Antibody mutants against a bacterial ribosome-associated protein

The target is a bacterial ribosome-associated protein: MITFPVRGDYIQLDQLLKAASLVESGGEAHSAVEEGLVKVDGQVESRKRAKLRPGQRVRFGAEEILLVAETD

The starting antibody Fv, with heavy (HC) and light (LC) chains each numbered sequentially: VH: QVQLQQSGAEVKKPGESLKISCKGSGYSFSDSQAGWVRQMPGKGLEWMGIINLEYLFPRYSPSFQGQVTISADKSISTAYMQWSSLKASDTAMYYCARLTETTVKEDGYPYKVVYFIWGQGTMVTVSS VL: DIQMTQSPSTLSASVGDRVTITCRASQSIYNRLAWYQQKPGKAPKLLIYQATNLLSGVPSRFSGSESGTEFTLTISSLQPDDFATYYCQQRLFPPYTFGQGTKLEIK

Folding the sequences together gives this model.
């Protein structure tokens, strides 16, 4: 499981997938979400720009990301 | 024009350190990821890892985890691969590759067209 | 990890032949497959992305197809410029693994 620091109140799902190096482009992120390949807190997320906040969990393939607040 | 320029060929001895570079030009650094691919002499392509240049978040193929360090300096649009102690088995061609995107409109709907852009490669030779 | 099994390893053919190169993924990768051409001493070149989409500037004699986890690159009428090594790569999940390669040689 990976922890990912959010640099403010939230990160958009498509930005998270890119930022964590799970996809190589925004287009790939959007397609992955539209195809139901991404779960947020155990449920398939269909909103490609969903706002995600510290404490939430994102699954893509075999990878799971726990969002955490940035300490700095 | 999007281009990737890699550092020049290296001839090293076992045990020496090495850091090679891949500099991008003609695109926004903050929207880029840089991938690394190894090709041993006479062999196929092996995906080594990738880094997001804004968040500096590297991911490695399991085969390369702990073997190399992937890093970047976003201020100069440059990704790096680094060895602390080279082995003869590190002799290979090393390519960097990254996506570039162009937005095309079709019937008022924007589509992104994606390309993989490859650097010219950096030959690393490690021998006694 | 997703394994890509590419066949054949070497293919001998003549100019004008129809050739087919196959990759099989160890699990569903949807359409997230790319085909590359590489000539000696050169970086790979992208030919096909998303299994079937021909990159602008690539000759129309190249085509890609998919059926389940099996992907095929076809060259309809082989030209002298097509003798090279071909690789598939899955792009669904990291690590973005390549097939082992197919060397296409002149007969």
């Amino acid at each position: 499981m990976i922890t990912f620091p959010v640099r403010g109140d939230y990160i958009q799902l498509d930005q998270l997938l890119k930022a964590a190096s799970l996809v190589e482009s925004g287009g790939e992120a959007h397609s992955a979400v539209e195809e139901g390949l991404v779960k947020v807190d155990g449920q398939v997320e269909s909103r490609k720009r969903a706002k995600l906040r510290p404490g939430q969990r994102v699954r893509f393939g075999a990878e799971e990301i726990l969002l955490v607040a940035e300490t700095d | 024009q999007v281009q990737l320029q890699q550092s020049g060929a290296e001839v090293k001895k076992p045990g020496e350190s090495l850091k090679i570079s891949c500099k991008g030009s003609g695109y926004s650094f903050s929207d880029s990821q840089a991938g690394w691919v190894r090709q041993m002499p006479g062999k196929g392509l092996e995906w080594m890892g990738i880094i997001n240049l804004e968040y500096l978040f590297p991911r490695y193929s399991p085969s390369f985890q702990g073997q190399v360090t992937i890093s970047a300096d976003k201020s100069i649009s440059t990704a790096y691969m680094q060895w602390s102690s080279l082995k003869a088995s590190d002799t290979a061609m090393y390519y960097c590759a990254r996506l570039t995107e162009t937005t095309v409109k079709e019937d008022g709907y924007p589509y992104k067209v994606v390309y993989f852009i490859w650097g010219q490669g950096t030959m690393v030779t490690v021998s006694s | 990890d997703i394994q890509m099994t590419q066949s054949p390893s070497t293919l001998s053919a003549s100019v004008g032949d129809r050739v087919t190169i196959t990759c099989r993924a160890s699990q569903s990768i949807y359409n997230r497959l790319a085909w590359y051409q590489q000539k000696p001493g050169k970086a790979p070149k992208l030919l096909i992305y998303q299994a079937t989409n021909l990159l602008s500037g690539v000759p129309s004699r190249f085509s890609g197809s998919e059926s389940g986890t099996e992907f095929t690159l076809t060259i309809s009428s082989l030209q002298p410029d097509d003798f090279a090594t071909y690789y598939c790569q899955q792009r669904l999940f990291p690590p973005y693994t390549f097939g082992q390669g197919t060397k296409l040689e002149i007969k």

All structures and binding effects here are computed predictions, and none has been measured.

Is the LC Arg91Lys mutant predicted to be a better binder than the starting design?

Result: Yes, predicted better, and it becomes the parent for subsequent mutations. In CDR-L3, arginine forms salt bridges with target Glu24 and Glu28. Lysine keeps only the Glu24 bridge, while LC Arg32 takes up Glu28. Sharing out the acidic patch this way may outweigh the lost contacts, which include the bridge from HC Glu54 to target Arg7.

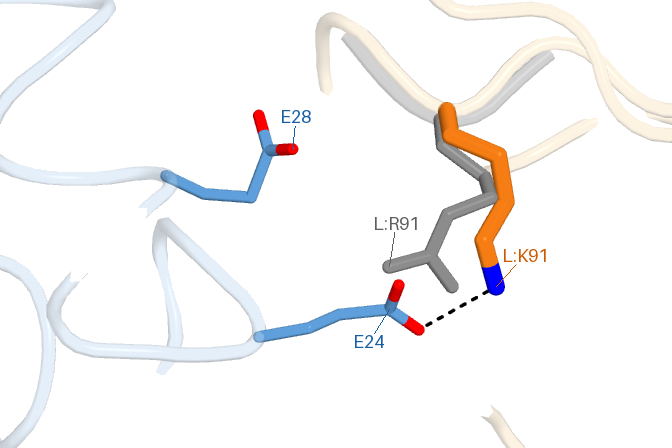
LC Arg91Lys beside target Glu24 and Glu28, with the old side chain gray, the new one orange and target residues blue. Dashes in these pictures mark polar contacts in a single prediction; the text goes by what most predictions agree on, which may be fewer bonds.

Is predicted binding lower or higher after HC Arg59Met + LC Phe93Ser?

Result: Probably lower, so the parent stays. HC Arg59 in CDR-H2 pairs with target Glu63 and hydrogen-bonds to the backbone of Ala20 and Ser21, whereas methionine only rests against Ile2 and Ala20. In CDR-L3, serine gives up the phenyl ring's packing against target Phe60 and Gly61. Either loss could matter.

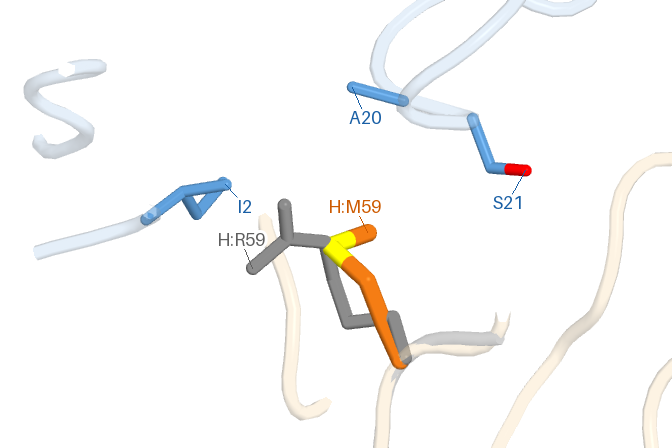
HC Arg59Met near target Ile2, Ala20 and Ser21, with the parent laid onto the new pose.

In what direction, if any, would HC Gln33Lys + HC Ile50Phe + HC Arg59Ser + LC Phe93Gly move binding?

Result: Sharply downward in the prediction, and the parent stays. The mutant has no reliable placement, so its contacts are unknown. It replaces HC Gln33, which hydrogen-bonds to the backbone of target Lys18 and Val23, adds bulk near Ser21, and removes the side chains that engage Glu63 and Phe60. No single mutation can be blamed.

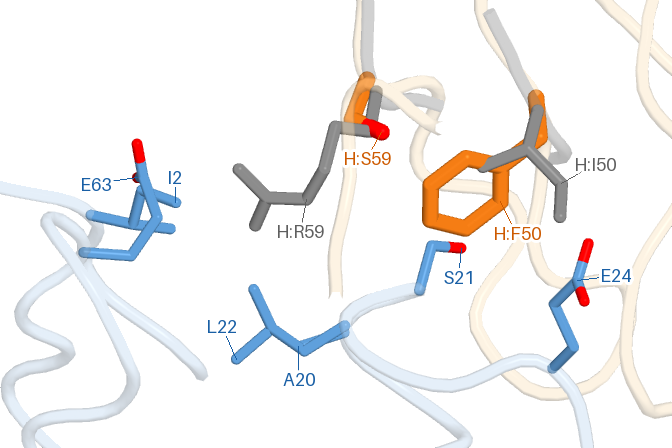
HC Arg59Ser + HC Ile50Phe laid onto the parent's pose, near target Ser21, Leu22, Glu24 and Glu63.

Does the LC Leu92Lys mutant retain less affinity than the parent?

Result: Yes, it is predicted to retain far less and is dropped. This CDR-L3 leucine only grazes target Leu37 and Phe60, and lysine only grazes Leu22. Farther away, HC Asn52 and HC Phe57 lose backbone hydrogen bonds to target Ser21. A charge beside a nonpolar patch may unsettle the wider fit.

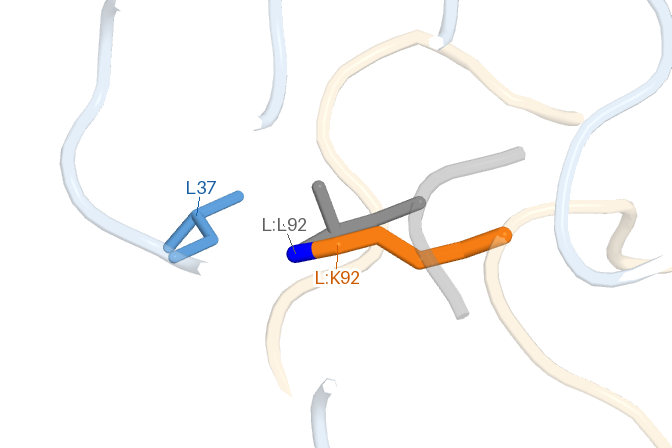
LC Leu92Lys beside target Leu37.

How does HC Gln33Lys + HC Tyr55Trp + HC Phe57Val + HC Leu99Tyr alter recognition of the target?

Result: Predicted recognition worsens greatly, and the parent stays. No dependable complex emerges. In the parent's CDR-H2, Tyr55 lies against target Ala19, and Phe57 covers target Ile2, Phe4 and Ala20. Enlarging one ring and removing the other could spoil this hydrophobic fit, though the two mutations near target Glu24 may also contribute.

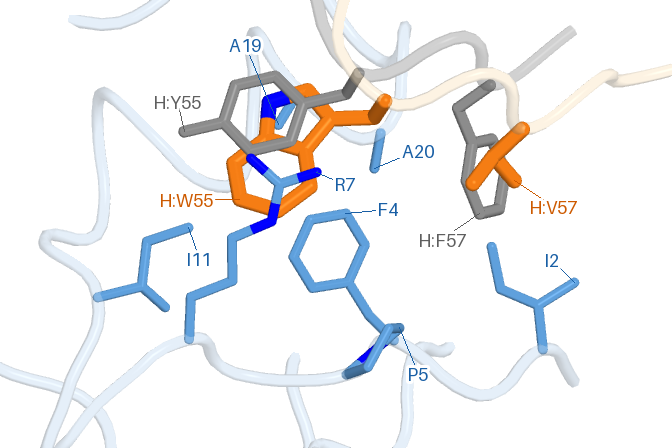
HC Tyr55Trp + HC Phe57Val near target Ile2, Phe4, Arg7, Ala19 and Ala20.

Is the mutant with LC Phe93Ser alone predicted to be the better binder?

Result: No, predicted far worse, and it is dropped. Serine leaves target Phe60 and Gly61 and merely brushes Ala62 and Glu63, while CDR-H2 loses backbone hydrogen bonds to target Ser21. This isolated mutation suggests that the aromatic ring anchors the interface. The contacts do not explain why the outcome is milder alongside HC Arg59Met.

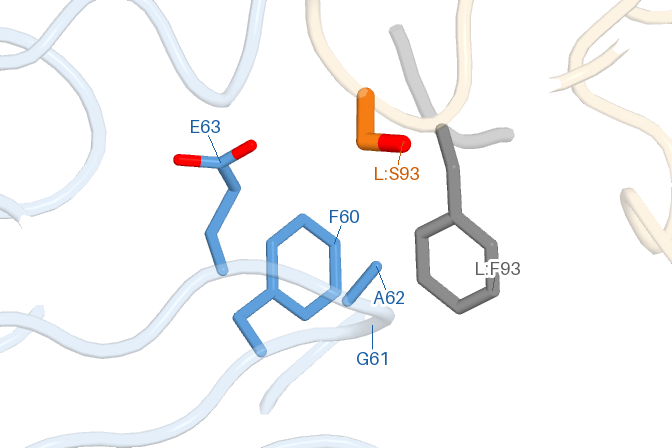
LC Phe93Ser beside target Phe60, Gly61, Ala62 and Glu63.

Is predicted binding lower or higher after HC Asp31Asn + HC Leu99Phe + HC Phe116Trp + LC Arg32Tyr?

Result: Much lower, so the parent stays. Neutral asparagine in CDR-H1 forfeits a salt bridge to target Lys18, and tyrosine in CDR-L1 forfeits those to Glu28 and Glu35. HC Phe99 keeps leucine's contacts and HC Trp116 adds a hydrogen bond to target Glu24, apparently too little to replace the charge pairs.

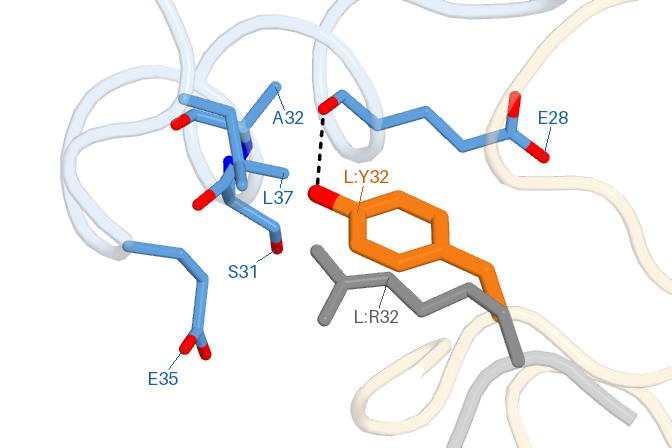
LC Arg32Tyr near target Glu28, Ser31, Ala32 and Glu35.

In what direction, if any, would HC Tyr55Asp move binding?

Result: Steeply downward in the prediction, and the mutation is dropped. Tyrosine rests on target Ala19, whereas the aspartate mutant cannot be placed with confidence. A short, charged side chain is probably a poor cover for this largely nonpolar surface, since burying a carboxylate strips away its water.

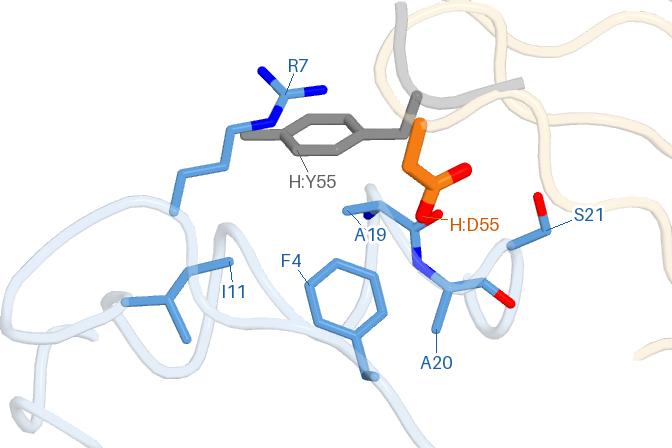
HC Tyr55Asp laid onto the parent's pose, near target Phe4, Arg7, Ile11 and Ala19.

Does the HC Arg59Gly + LC Leu92Ile mutant retain less affinity than the parent?

Result: Yes, it is predicted to retain less, and the parent stays. Glycine cannot supply arginine's bridge to target Glu63 or its hydrogen bonds to Ala20 and Ser21. Isoleucine sits more firmly against target Leu37, but LC Arg32 loses its bridge to target Glu28. The polar losses plausibly outweigh the added packing.

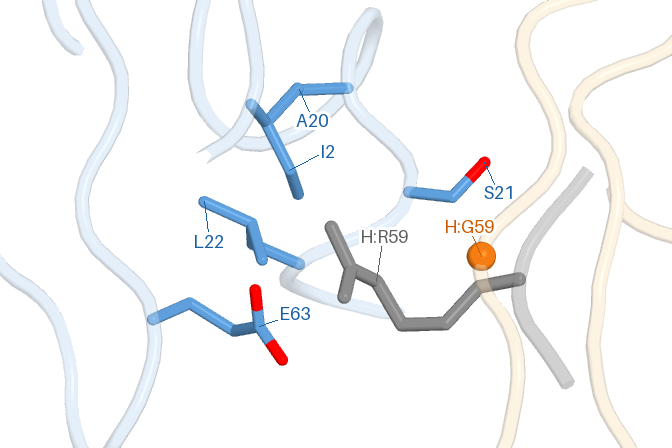
HC Arg59Gly near target Ala20, Ser21, Leu22 and Glu63.

How does HC Phe116Met + LC Phe93Tyr alter recognition of the target?

Result: Predicted recognition improves, and this mutant becomes the parent. Tyrosine preserves the aromatic packing on target Phe60 and Gly61. In CDR-H3, Met116 and Leu99 no longer press on target Glu24, but HC Glu101 gains hydrogen bonds to target Ser25 and the Gly27 backbone. The loop may settle more favorably, although neither mutation can be credited alone.

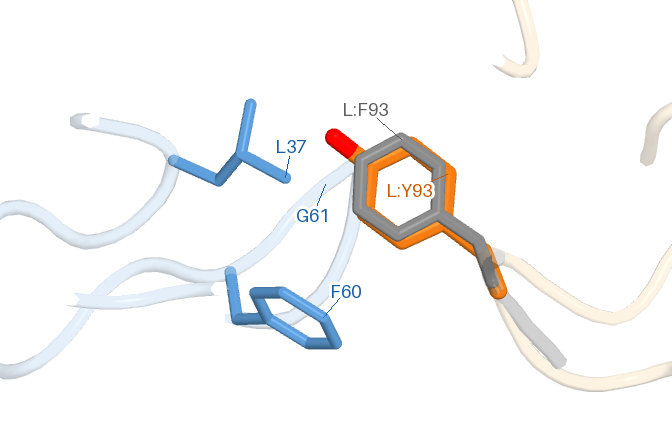
LC Phe93Tyr beside target Leu37, Phe60 and Gly61.

Is the HC Tyr55Val + LC Leu92Ile mutant predicted to be the better binder?

Result: No, predicted far worse, so the parent stays. Valine still meets target Ala19 but offers less surface than a ring. Isoleucine again settles against target Leu37, and again LC Arg32 loses its bridge to target Glu28. The repetition hints that isoleucine's branching disturbs its neighbors, but its cost cannot be separated from valine's.

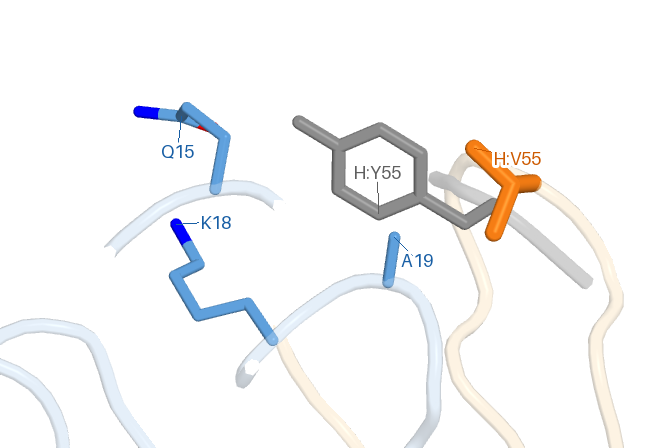
HC Tyr55Val near target Gln15, Lys18 and Ala19.

Is predicted binding lower or higher after LC Tyr30Trp + LC Arg32Tyr?

Result: Far lower, and both mutations are dropped. In the parent's CDR-L1, Tyr30 leans on target Leu37 and Arg32 pairs with target Glu28 and Glu35. The mutant yields no trustworthy pose. Losing the positive charge facing this acidic helix is a likely cause, and tryptophan's bulk may add to it.

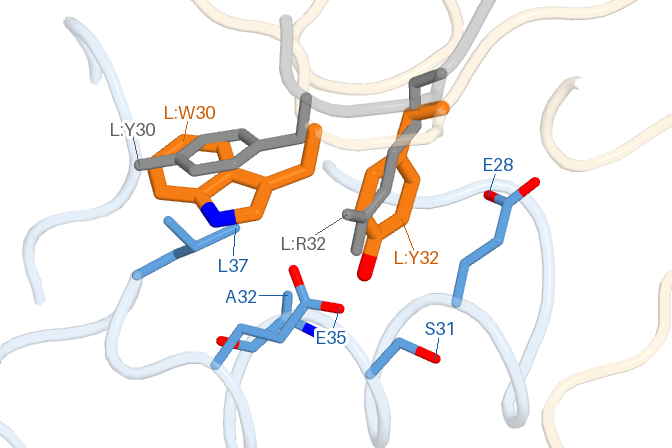
LC Tyr30Trp + LC Arg32Tyr near target Glu28, Glu35 and Leu37.

In what direction, if any, would HC Glu54Asp + HC Asp107Gly + LC Pro94Leu + LC Tyr96Phe move binding?

Result: Upward in the prediction, and all four pass into the new parent. Where HC Glu54 has no lasting contact, the shorter aspartate makes a salt bridge and a backbone hydrogen bond with target Arg7. LC Leu94 and LC Phe96 keep the packing on target Leu22 and Glu24 respectively, and HC position 107 has no stable contact before or after. The Arg7 pairing may outweigh the hydrogen bonds to the target backbone lost from LC Tyr96 and HC Arg59, but it is not tested alone.

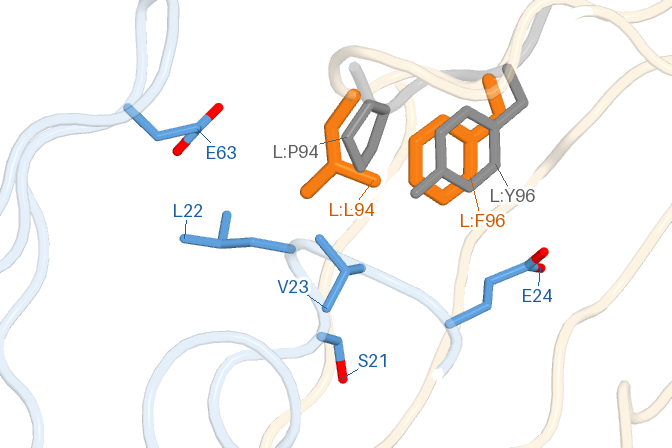
LC Pro94Leu + LC Tyr96Phe near target Ser21, Leu22, Val23 and Glu24.

Does the HC Tyr55Glu + HC Phe57Tyr + HC Glu101Gln + LC Tyr49Asn mutant retain less affinity than the parent?

Result: Yes, predicted affinity is far lower, and the parent stays. With no credible pose, only the old contacts offer clues. HC Tyr55 now lies across target Phe4, Arg7 and Ala19, and an acid there recalls the aspartate mutant. Altering HC Phe57's hydrophobic contact or HC Glu101's hydrogen bonds could also hurt, while the framework residue LC Tyr49 has little contact to lose.

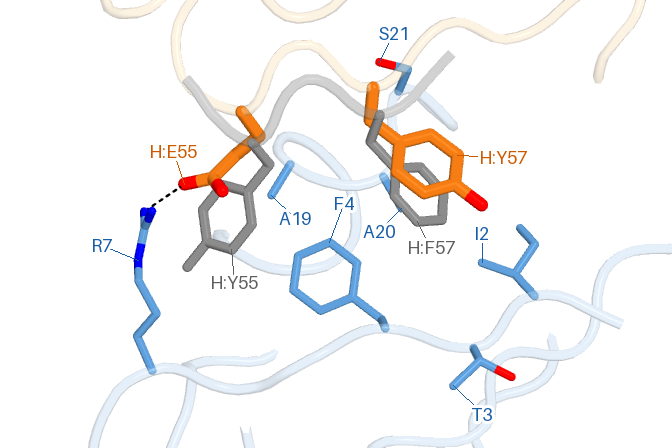
HC Tyr55Glu + HC Phe57Tyr near target Ile2, Phe4, Arg7, Ala19 and Ala20.

How does HC Tyr55Val + HC Glu101Thr + LC Arg32His + LC Leu94Asn alter recognition of the target?

Result: Predicted recognition becomes much worse, so the parent stays. Valine keeps target Phe4 and Ala19 but misses Arg7, which HC Asp54 also releases. Threonine loses target Ser25 and Gly27, and asparagine loses Leu22. Histidine hydrogen-bonds to target Glu28 and Glu35 but lacks arginine's salt bridge. These scattered losses probably add up.

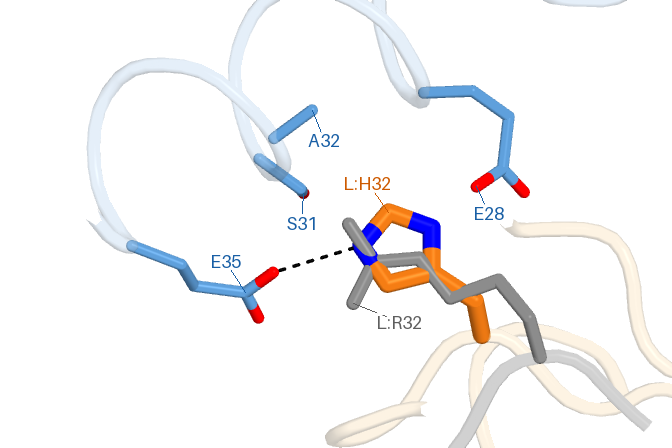
LC Arg32His beside target Glu28, Ser31, Ala32 and Glu35.

Is the HC Asp31Tyr + HC Leu99Lys + LC Tyr49Gln + LC Leu92Val mutant predicted to be the better binder?

Result: No, predicted far worse, and it is dropped. All four original residues only skim the target. Lysine in CDR-H3 gains a salt bridge to target Glu28, the other replacements add nothing, and HC Phe57 loses its packing on target Phe4. These contacts do not readily explain so large a decline.

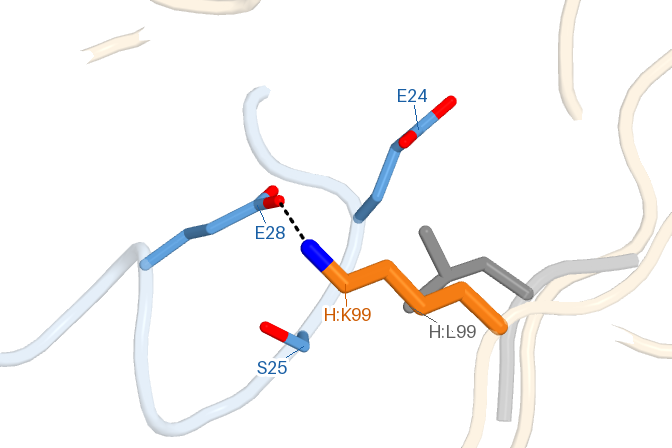
HC Leu99Lys near target Glu24, Ser25 and Glu28.

Is predicted binding lower or higher after HC Ile51Val + HC Leu99Tyr + LC Tyr30Arg + LC Arg32Lys?

Result: Neither; it is essentially the same, and the parent stays. LC Lys32 keeps the bridge to target Glu35 and adds a hydrogen bond to Ser31. LC Arg30 also pairs with target Glu35 while still covering Leu37. HC Tyr99 gains packing on target Glu24 and Glu28, and HC Val51 remains marginal. Preserving the positive charge may explain the tolerance, but the extra contacts bring no net gain.

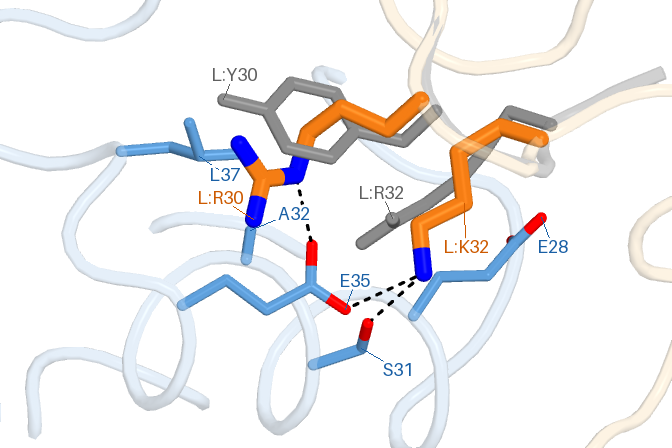
LC Tyr30Arg + LC Arg32Lys near target Ser31, Glu35 and Leu37.

In what direction, if any, would HC Asn52His + LC Phe96Arg move binding?

Result: Predicted binding stays put, and neither mutation is kept. Arginine trades packing on target Glu24 for a salt bridge and hydrogen-bonds to the backbone of Ser21 and Leu22. Histidine keeps target Ala19 but loses asparagine's hydrogen bonds to Lys18 and Ser21, and HC Glu101 loses those to target Ser25 and Gly27. Gains and losses appear to cancel.

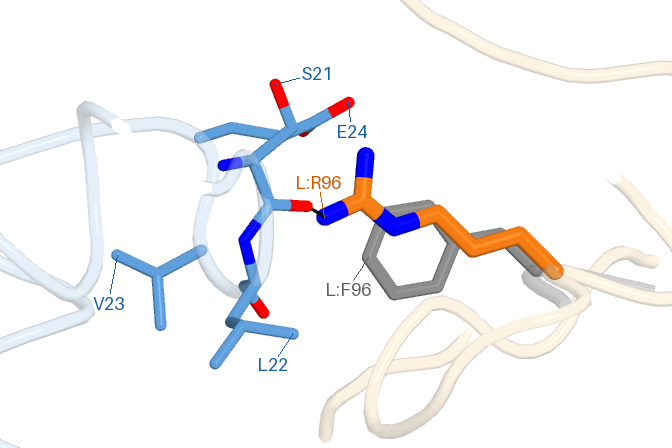
LC Phe96Arg beside target Ser21, Leu22, Val23 and Glu24.

The best design overall carries HC Glu54Asp + HC Asp107Gly + HC Phe116Met + LC Arg91Lys + LC Phe93Tyr + LC Pro94Leu + LC Tyr96Phe and is predicted to bind far better than the starting design.

Its sequence: VH: QVQLQQSGAEVKKPGESLKISCKGSGYSFSDSQAGWVRQMPGKGLEWMGIINLDYLFPRYSPSFQGQVTISADKSISTAYMQWSSLKASDTAMYYCARLTETTVKEGGYPYKVVYMIWGQGTMVTVSS VL: DIQMTQSPSTLSASVGDRVTITCRASQSIYNRLAWYQQKPGKAPKLLIYQATNLLSGVPSRFSGSESGTEFTLTISSLQPDDFATYYCQQKLYLPFTFGQGTKLEIK

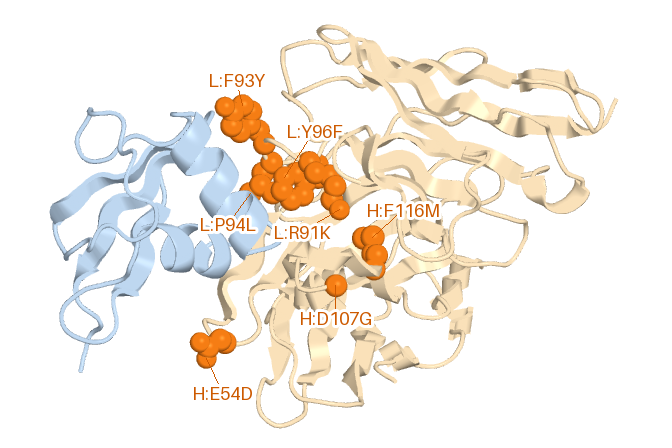
The whole final complex, with the target pale blue, the binder pale orange and side chains that differ from the start as orange spheres.

Against this target, the predictions favor aromatic rings on two nonpolar patches. HC Tyr55 and HC Phe57 cover target Ile2, Phe4, Ala19 and Ala20, and tyrosine or phenylalanine at LC 93 covers target Phe60 and Gly61. Single mutations support the importance of HC 55 and LC 93 directly. Nonpolar residues at LC 92 and LC 94 suit the surface around target Leu37 and Leu22, with leucine at both in the best design.

The predictions also favor complementary charges: lysine at LC 91 for target Glu24, arginine or lysine at LC 32 for target Glu35, arginine at HC 59 for target Glu63, and aspartate at HC 54 for target Arg7. HC Gln33, HC Asn52 and HC Glu101 add hydrogen bonds to the target backbone. Among these polar choices, only the benefit of LC Lys91 is shown in isolation.

The changes to avoid, by the same predictions, are small or acidic residues at HC 55, small residues at LC 93, lysine at LC 92 and probably any loss of positive charge at LC 32. A new salt bridge does not guarantee better predicted binding, and the mutants that improve all keep the aromatic anchors and the positive charges facing the target's glutamates.